User: The target is a PatA-like N-terminal domain-containing protein from Actinomycetota.

Target sequence: MAVNGRLDCFALGDVLQVLSLRRASGIVRISGDCAQGEIHLEAGAPVRAGTEGGQAGEDAFFLLLRNSSGEFTFHSQDDLSTTTEATEEAGTPMPRGTEITRRLDALLLQAAHMQTSAST

Starting nanobody, numbered sequentially along the chain: QVQLQESGGGLVQPGGSLRLSCAASGRTSSFYTDGWFRQAPGKGREFVASIRSYDGRTDYTDSVKGRFTISRDNAKNTMYLQMNNLKPEDTATYYCARGRSGILTRSEEDYDHWGQGTQVTVSS

Predicted structure:
Amino acid sequence: MAVNGRLDCFALGDVLQVLSLRRASGIVRISGDCAQGEIHLEAGAPVRAGTEGGQAGEDAFFLLLRNSSGEFTFHSQDDLSTTTEATEEAGTPMPRGTEITRRLDALLLQAAHMQTSAST
Amino acid sequence: QVQLQESGGGLVQPGGSLRLSCAASGRTSSFYTDGWFRQAPGKGREFVASIRSYDGRTDYTDSVKGRFTISRDNAKNTMYLQMNNLKPEDTATYYCARGRSGILTRSEEDYDHWGQGTQVTVSS
């Protein structure tokens, strides 16, 4: 199931809260005025984030939340399930650590404080 | 501004093997998907295989399952396609491609960067 929308109409934090309430799993693709990238969700929880500019993890998450305009697309895990077993040779996954371990509510609270501090 | 360069193509007999390489250079996104596509003379370009960057999950078109293996060496920023038990119908120009998303996809329009291609010819 794919859901599309405009960040001009829906703040990304609100979109994530709705997806969290639904316990959705999948990828939120974001193309906004500040940054483009992805936030990965598992059962409503953010578990990875990254930007096209190479920011990763919580840094990417907060950068993506700064978008005030642009587009988002949610790709559910069912729509993404065309894969077979993973096959890797020598080497490591993403070198900058894309993982997020904090809960969505803690992340969004921190984002709100960052906006309040910038306004003062 | 990723640049991709294929190598490893050539002429091989039916039943033989080849290993294609795709070296990536330049800036890259935190997530990406690498893929192989191929185009036989007079045909459209078709999906062969893809590999997701963050966990290494793969997808293959049905005609190559069990014969081809896609892999990555992240330290070398290089993707590979091991092609075994090659058949004449595998004859094509093979292209590597990279999309700026961690979403596995067979659609060529989701890949933003393309190599110039390498020829694989399987002939008796």
């Amino acid at each position: 199931m794919a859901v599309n929308g405009r960040l001009d109409c829906f703040a990304l934090g609100d979109v994530l809260q709705v997806l969290s309430l639904r316990r959705a799993s999948g990828i939120v693709r974001i193309s906004g005025d500040c940054a483009q990238g992805e936030i990965h969700l598992e059962a409503g929880a953010p578990v990875r984030a990254g930007t096209e500019g190479g920011q990763a993890g919580e840094d990417a998450f907060f950068l993506l939340l700064r978008n005030s305009s642009g587009e988002f697309t949610f790709h559910s895990q069912d729509d993404l399930s065309t894969t077979t077993e993973a096959t890797e040779e020598a080497g490591t996954p993403m070198p900058r650590g894309t993982e997020i371990t904090r809960r969505l509510d803690a992340l969004l609270l921190q984002a709100a404080h960052m906006q309040t501090s910038a306004s003062t | 501004q990723v640049q991709l360069q294929e190598s490893g193509g050539g002429l091989v007999q039916p039943g033989g093997s080849l290993r294609l390489s795709c070296a990536a250079s330049g800036r890259t996104s935190s997530f990406y998907t690498d893929g192989w596509f191929r185009q036989a003379p007079g045909k459209g370009r078709e999906f062969v295989a893809s590999i997701r960057s963050y966990d290494g999950r793969t997808d293959y078109t049905d005609s190559v399952k069990g014969r081809f293996t896609i892999s990555r060496d992240n330290a070398k920023n290089t993707m590979y396609l091991q092609m075994n038990n090659l058949k004449p119908e595998d004859t094509a120009t093979y292209y590597c491609a990279r999309g700026r998303s961690g979403i596995l996809t067979r659609s060529e329009e989701d890949y933003d960067h393309w190599g110039q291609g390498t020829q694989v010819t399987v002939s008796s």

Advisor: All structures and binding effects here are predicted rather than measured, and may be mistaken.

User: What's the predicted effect of the binder mutation F31W on binding?

Advisor: Negative, strongly so. F31, in CDR1, nestles against the target's E38, H40, R48, A49, G50 and T98. With tryptophan, no reliable complex emerges, which suggests the larger indole doesn't fit. The starting design remains the baseline, the best so far.

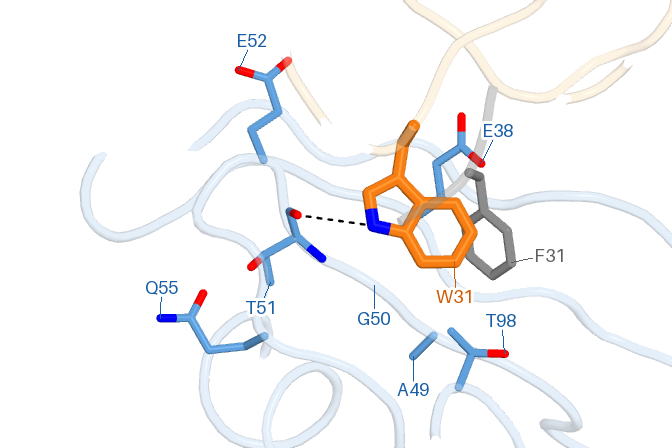
F31W near target E38, A49, G50 and T98, with the old side chain gray, the new one orange and target residues blue. In every panel, a dashed line is a polar contact in that particular model; the text follows the consensus of the predictions, so the two can differ.

User: Does S30N+S53R+D59E improve predicted recognition of the target?

Advisor: No, it worsens sharply. S30 in CDR1 hydrogen-bonds to the target's backbone at T51, G54 and Q55. In CDR2, S53 only grazes the target's P93 and M94, and D59 its T82. The variant has no dependable pose. Crowding at position 30 is plausible, but these mutations can't be judged separately.

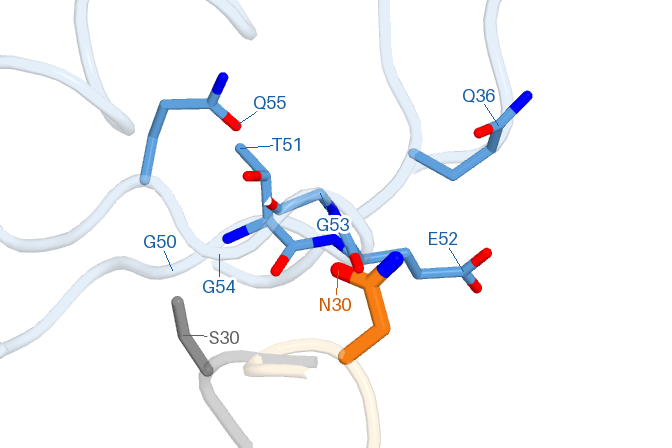
S30N near target T51, G54 and Q55, with the variant overlaid on the baseline pose.

User: Is the I103K variant predicted to bind more weakly than the baseline, or more strongly?

Advisor: Much more weakly, the prediction says. I103 in CDR3 rests against the target's I27, H75 and L80, and lysine leaves the placement uncertain. This largely nonpolar patch probably offers little to repay burying a charge.

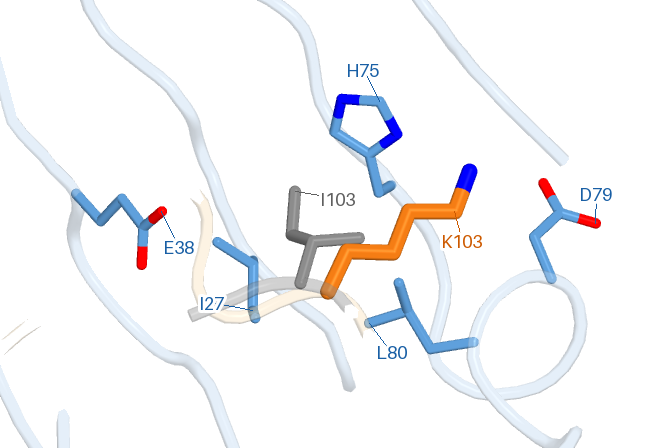
I103K near target I27, H75 and L80, superimposed on the baseline pose.

User: Judge the F31T variant: does predicted binding drop?

Advisor: Yes, steeply, and no convincing complex forms. Threonine is likely too small and polar to cover the surface that the phenyl ring spans, from the target's E38 to T98. With tryptophan also faring badly, the site seems selective about size and shape.

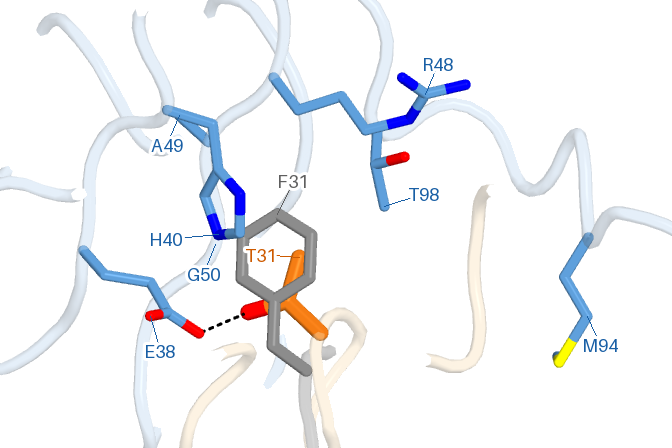
F31T among target E38, H40, R48 and T98.

User: Is the R57K variant predicted to be the better binder?

Advisor: No, it is predicted to be comparable. R57 in CDR2 touches and hydrogen-bonds to the target's T83, whereas lysine lies against A86. The framework's R19 also loses its salt bridge to the target's E89, and the binder's T58 its bond to the E85 backbone. This target loop apparently tolerates different contacts. The baseline keeps R57.

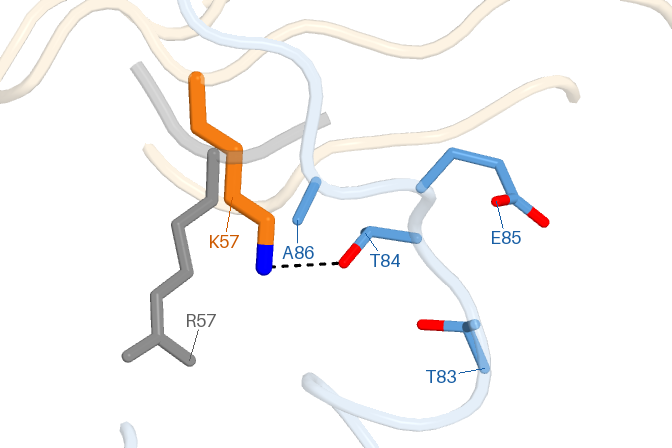
R57K beside target T83 to A86.

User: Would Y54I strengthen the binder's modelled grip?

Advisor: No, it weakens it greatly. Y54 in CDR2 leans on the target's H40 and R48, and isoleucine yields no trustworthy pose. A flat aromatic ring suits histidine and arginine side chains, and a shorter, branched group probably can't replace it.

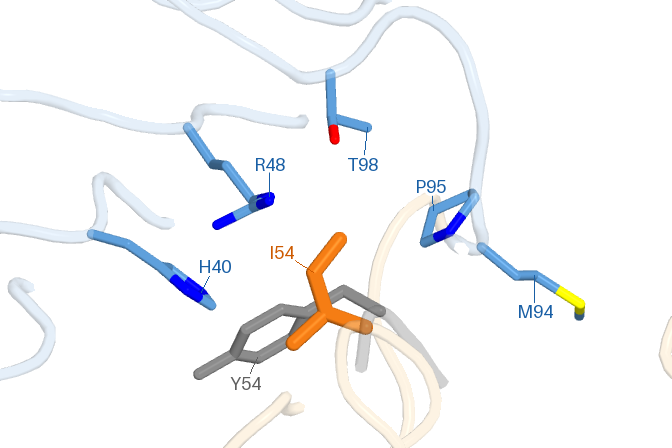
Y54I near target H40 and R48.

User: What's the expected effect of S29H+F31I on binding?

Advisor: Negative. H29 in CDR1 touches the target's E52, as serine does. I31 keeps most of phenylalanine's neighbors but loses the target's R48. The pose shifts, and the binder's S30 gives up its contact with G50 and its bond to G54. Isoleucine may be a partial hydrophobic stand-in for the ring, though either mutation could cause the decline.

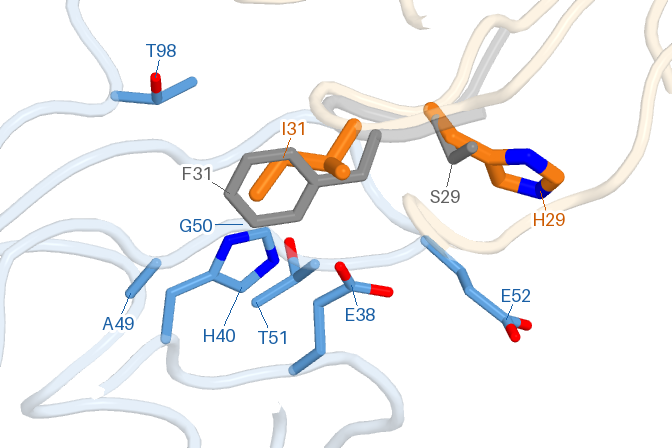
S29H+F31I with target E38, H40, G50 and E52.

User: Does G56N+T58V confer better recognition in the model?

Advisor: Yes, recognition improves, and this becomes the baseline. Both positions are in CDR2. G56 pairs backbone to backbone with the target's T87, while N56 bonds to the backbone of G91 instead. T58 bonds to the target's T84 and E85, while V58 only brushes E85 to T87. The binder's R57 also lets go of T83. With so much lost, the contacts don't explain the gain, and neither mutation can take sole credit.

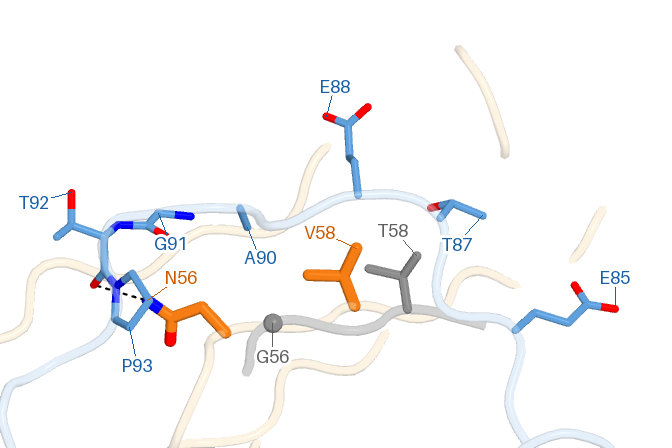
G56N+T58V beside target E85, T87 and G91.

User: Is S29N expected to bind more weakly than this baseline, or more strongly?

Advisor: More weakly, going by the prediction. Asparagine touches the target's E52 just as serine does, but the binder's S30 loses contact with G54, and its R100 comes close to the target's R29. Repulsion between those positive charges may contribute. S29 stays.

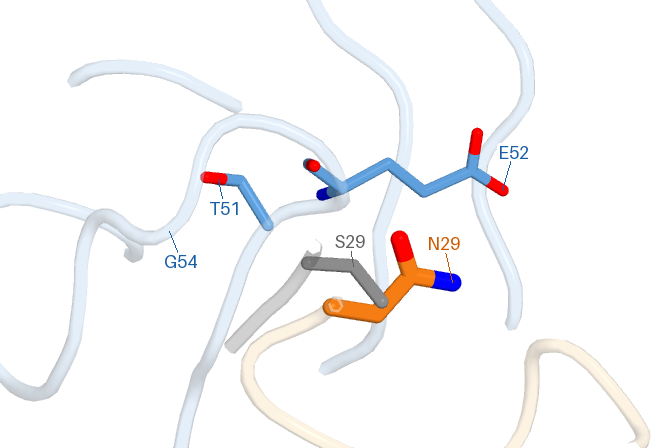
S29N near target T51, E52 and G54.

User: Judge I51N: does predicted binding fall?

Advisor: No, it climbs, and I51N joins the baseline. This CDR2 position hardly meets the target, skimming A90 before and A86 after. But the pose shifts: the binder's N56 now hydrogen-bonds to the target's A86 backbone and R19 regains its salt bridge with E89, though I103 leaves L80. The benefit is probably indirect, through how CDR2 sits against that loop.

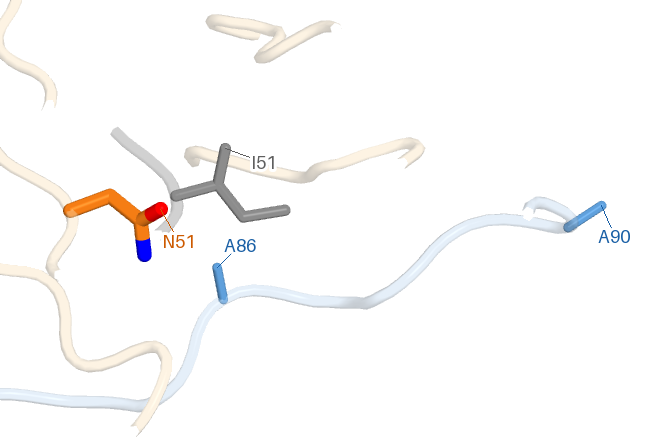
I51N with target A86 and A90.

User: With I51N in place, is S29N predicted to make the better binder?

Advisor: No, it is predicted worse again. Contact with the target's E52 persists, and the binder's R100 once more approaches the target's R29, now touching it. The recurrence supports unfavorable charge pairing as a cause.

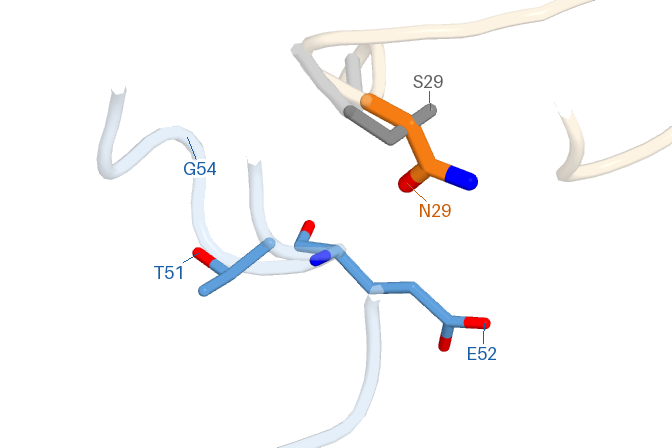
S29N in the I51N background, beside target T51, E52 and G54.

User: Would S29N+R100E+I103L tighten the predicted grip?

Advisor: No, it loosens it drastically. In the baseline, S29 touches the target's E52, R100 in CDR3 forms a salt bridge with E52 and a backbone-mediated bond with R29, and I103 contacts I27 and H75. The variant has no credible pose. Glutamate can't make that bridge and leucine branches differently from isoleucine, but the cause isn't isolated.

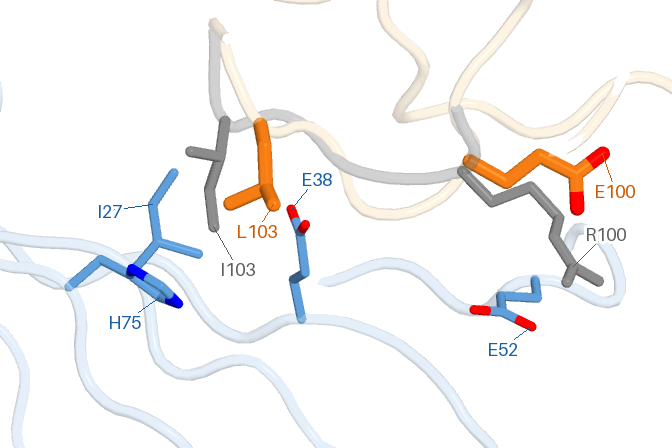
R100E and I103L near target I27, E52 and H75, laid onto the baseline pose.

User: What does S30R+N56G do to predicted binding?

Advisor: Negative, and heavily. S30 sits against the target's G50 and bonds to the backbone of T51, G54 and Q55, while N56 holds A86. The variant can't be placed with confidence. Arginine may be too bulky so near the target's backbone, and glycine removes the asparagine side chain, so either could be responsible.

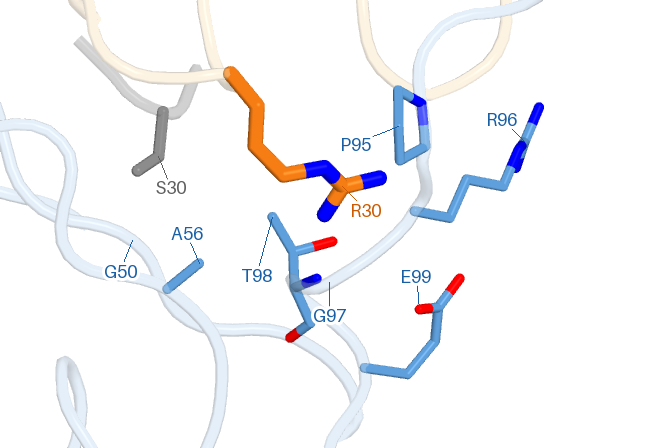
S30R near target G50, A56 and T98, overlaid on the baseline pose.

User: Is G102A expected to improve recognition?

Advisor: No, recognition worsens. Alanine keeps this CDR3 position's backbone hydrogen bond with the target's E38. Elsewhere, the binder's V58 gains contact with E85, but its R27 loses a bond to the target's G53 backbone, and R57 its bonds to the L80 and T83 backbone. The methyl group offers E38 no polar partner, though the local contacts don't explain these distant losses.

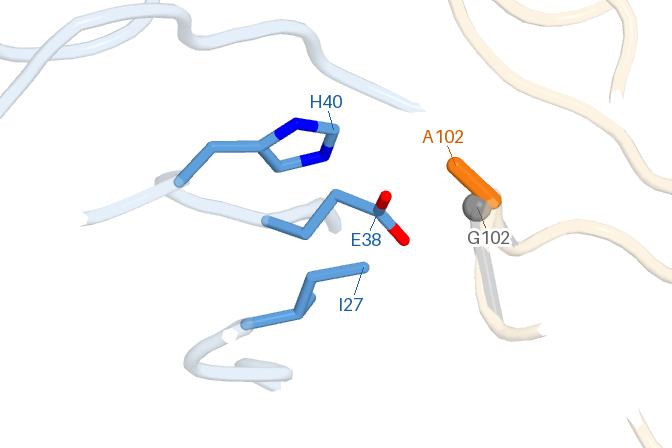
G102A near target I27, E38 and H40.

User: Would predicted binding for S29N+R100E+G102S be weaker than for the baseline, or stronger?

Advisor: Stronger, according to the prediction, so all three are kept. N29 still touches the target's E52. E100 gives up the E52 salt bridge but keeps the backbone-mediated bond with R29. S102 keeps the backbone bond to E38 and adds a side-chain hydrogen bond to it. The binder's S30 loses its contacts with G50, T51 and G54.

Glutamate may relieve the repulsion seen with S29N alone, and serine gives E38 a hydroxyl that alanine lacks. Since S29N+R100E fares so badly alongside I103L, keeping isoleucine, adding serine, or both appear to matter.

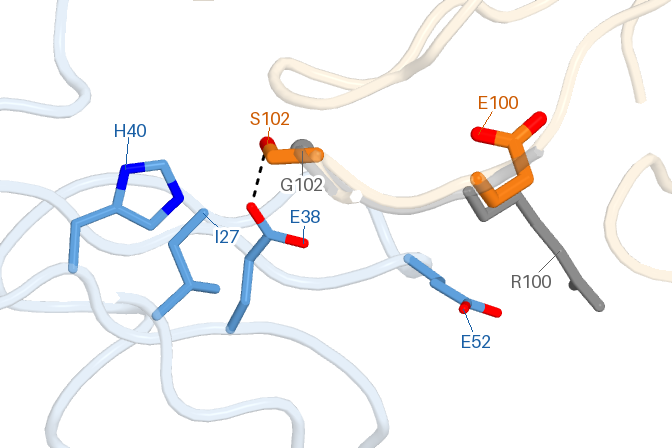
R100E and G102S near target I27, E38, H40 and E52.

User: Which design is best overall?

Advisor: That last variant, S29N+I51N+G56N+T58V+R100E+G102S relative to the start. It is predicted to bind far better than the starting nanobody, with moderate confidence in the modelled interface.

Final sequence: QVQLQESGGGLVQPGGSLRLSCAASGRTNSFYTDGWFRQAPGKGREFVASNRSYDNRVDYTDSVKGRFTISRDNAKNTMYLQMNNLKPEDTATYYCARGESSILTRSEEDYDHWGQGTQVTVSS

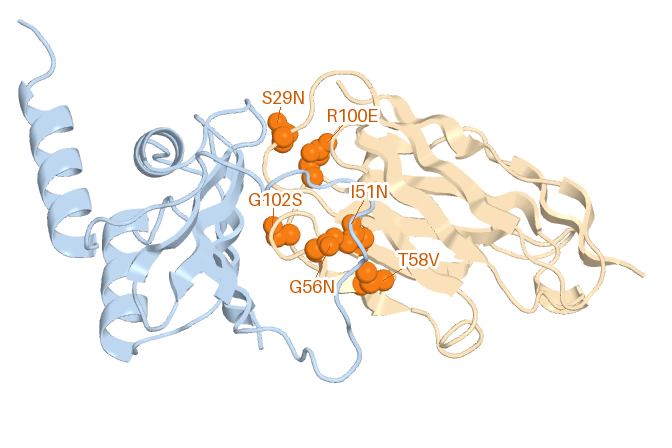
The final complex, with the target pale blue, the binder pale orange and side chains that differ from the start as orange spheres.

User: What does this target want from a binder?

Advisor: The predictions favor aromatic and hydrophobic anchors on the target's strands: F31 against the patch around E38, H40 and G50, Y54 against H40 and R48, and I103 against I27 and H75. They disfavor tryptophan or threonine at 31, isoleucine at 54 and lysine at 103. Serine is the safer choice at 30, although larger residues there appear only in combinations.

Along the target's loop from T83 to E89, the predictions favor backbone hydrogen bonding, supplied in the final design by the binder's N56, R57, V58 and R72. N51 seems to help indirectly, and the framework's R19 and S71 engage E89.

Near the target's R29 and E38, they favor E100 and a small hydrogen-bond donor, S102, as a set with N29. They argue against alanine at 102, and against N29 while position 100 still presents a positive charge to the target's R29.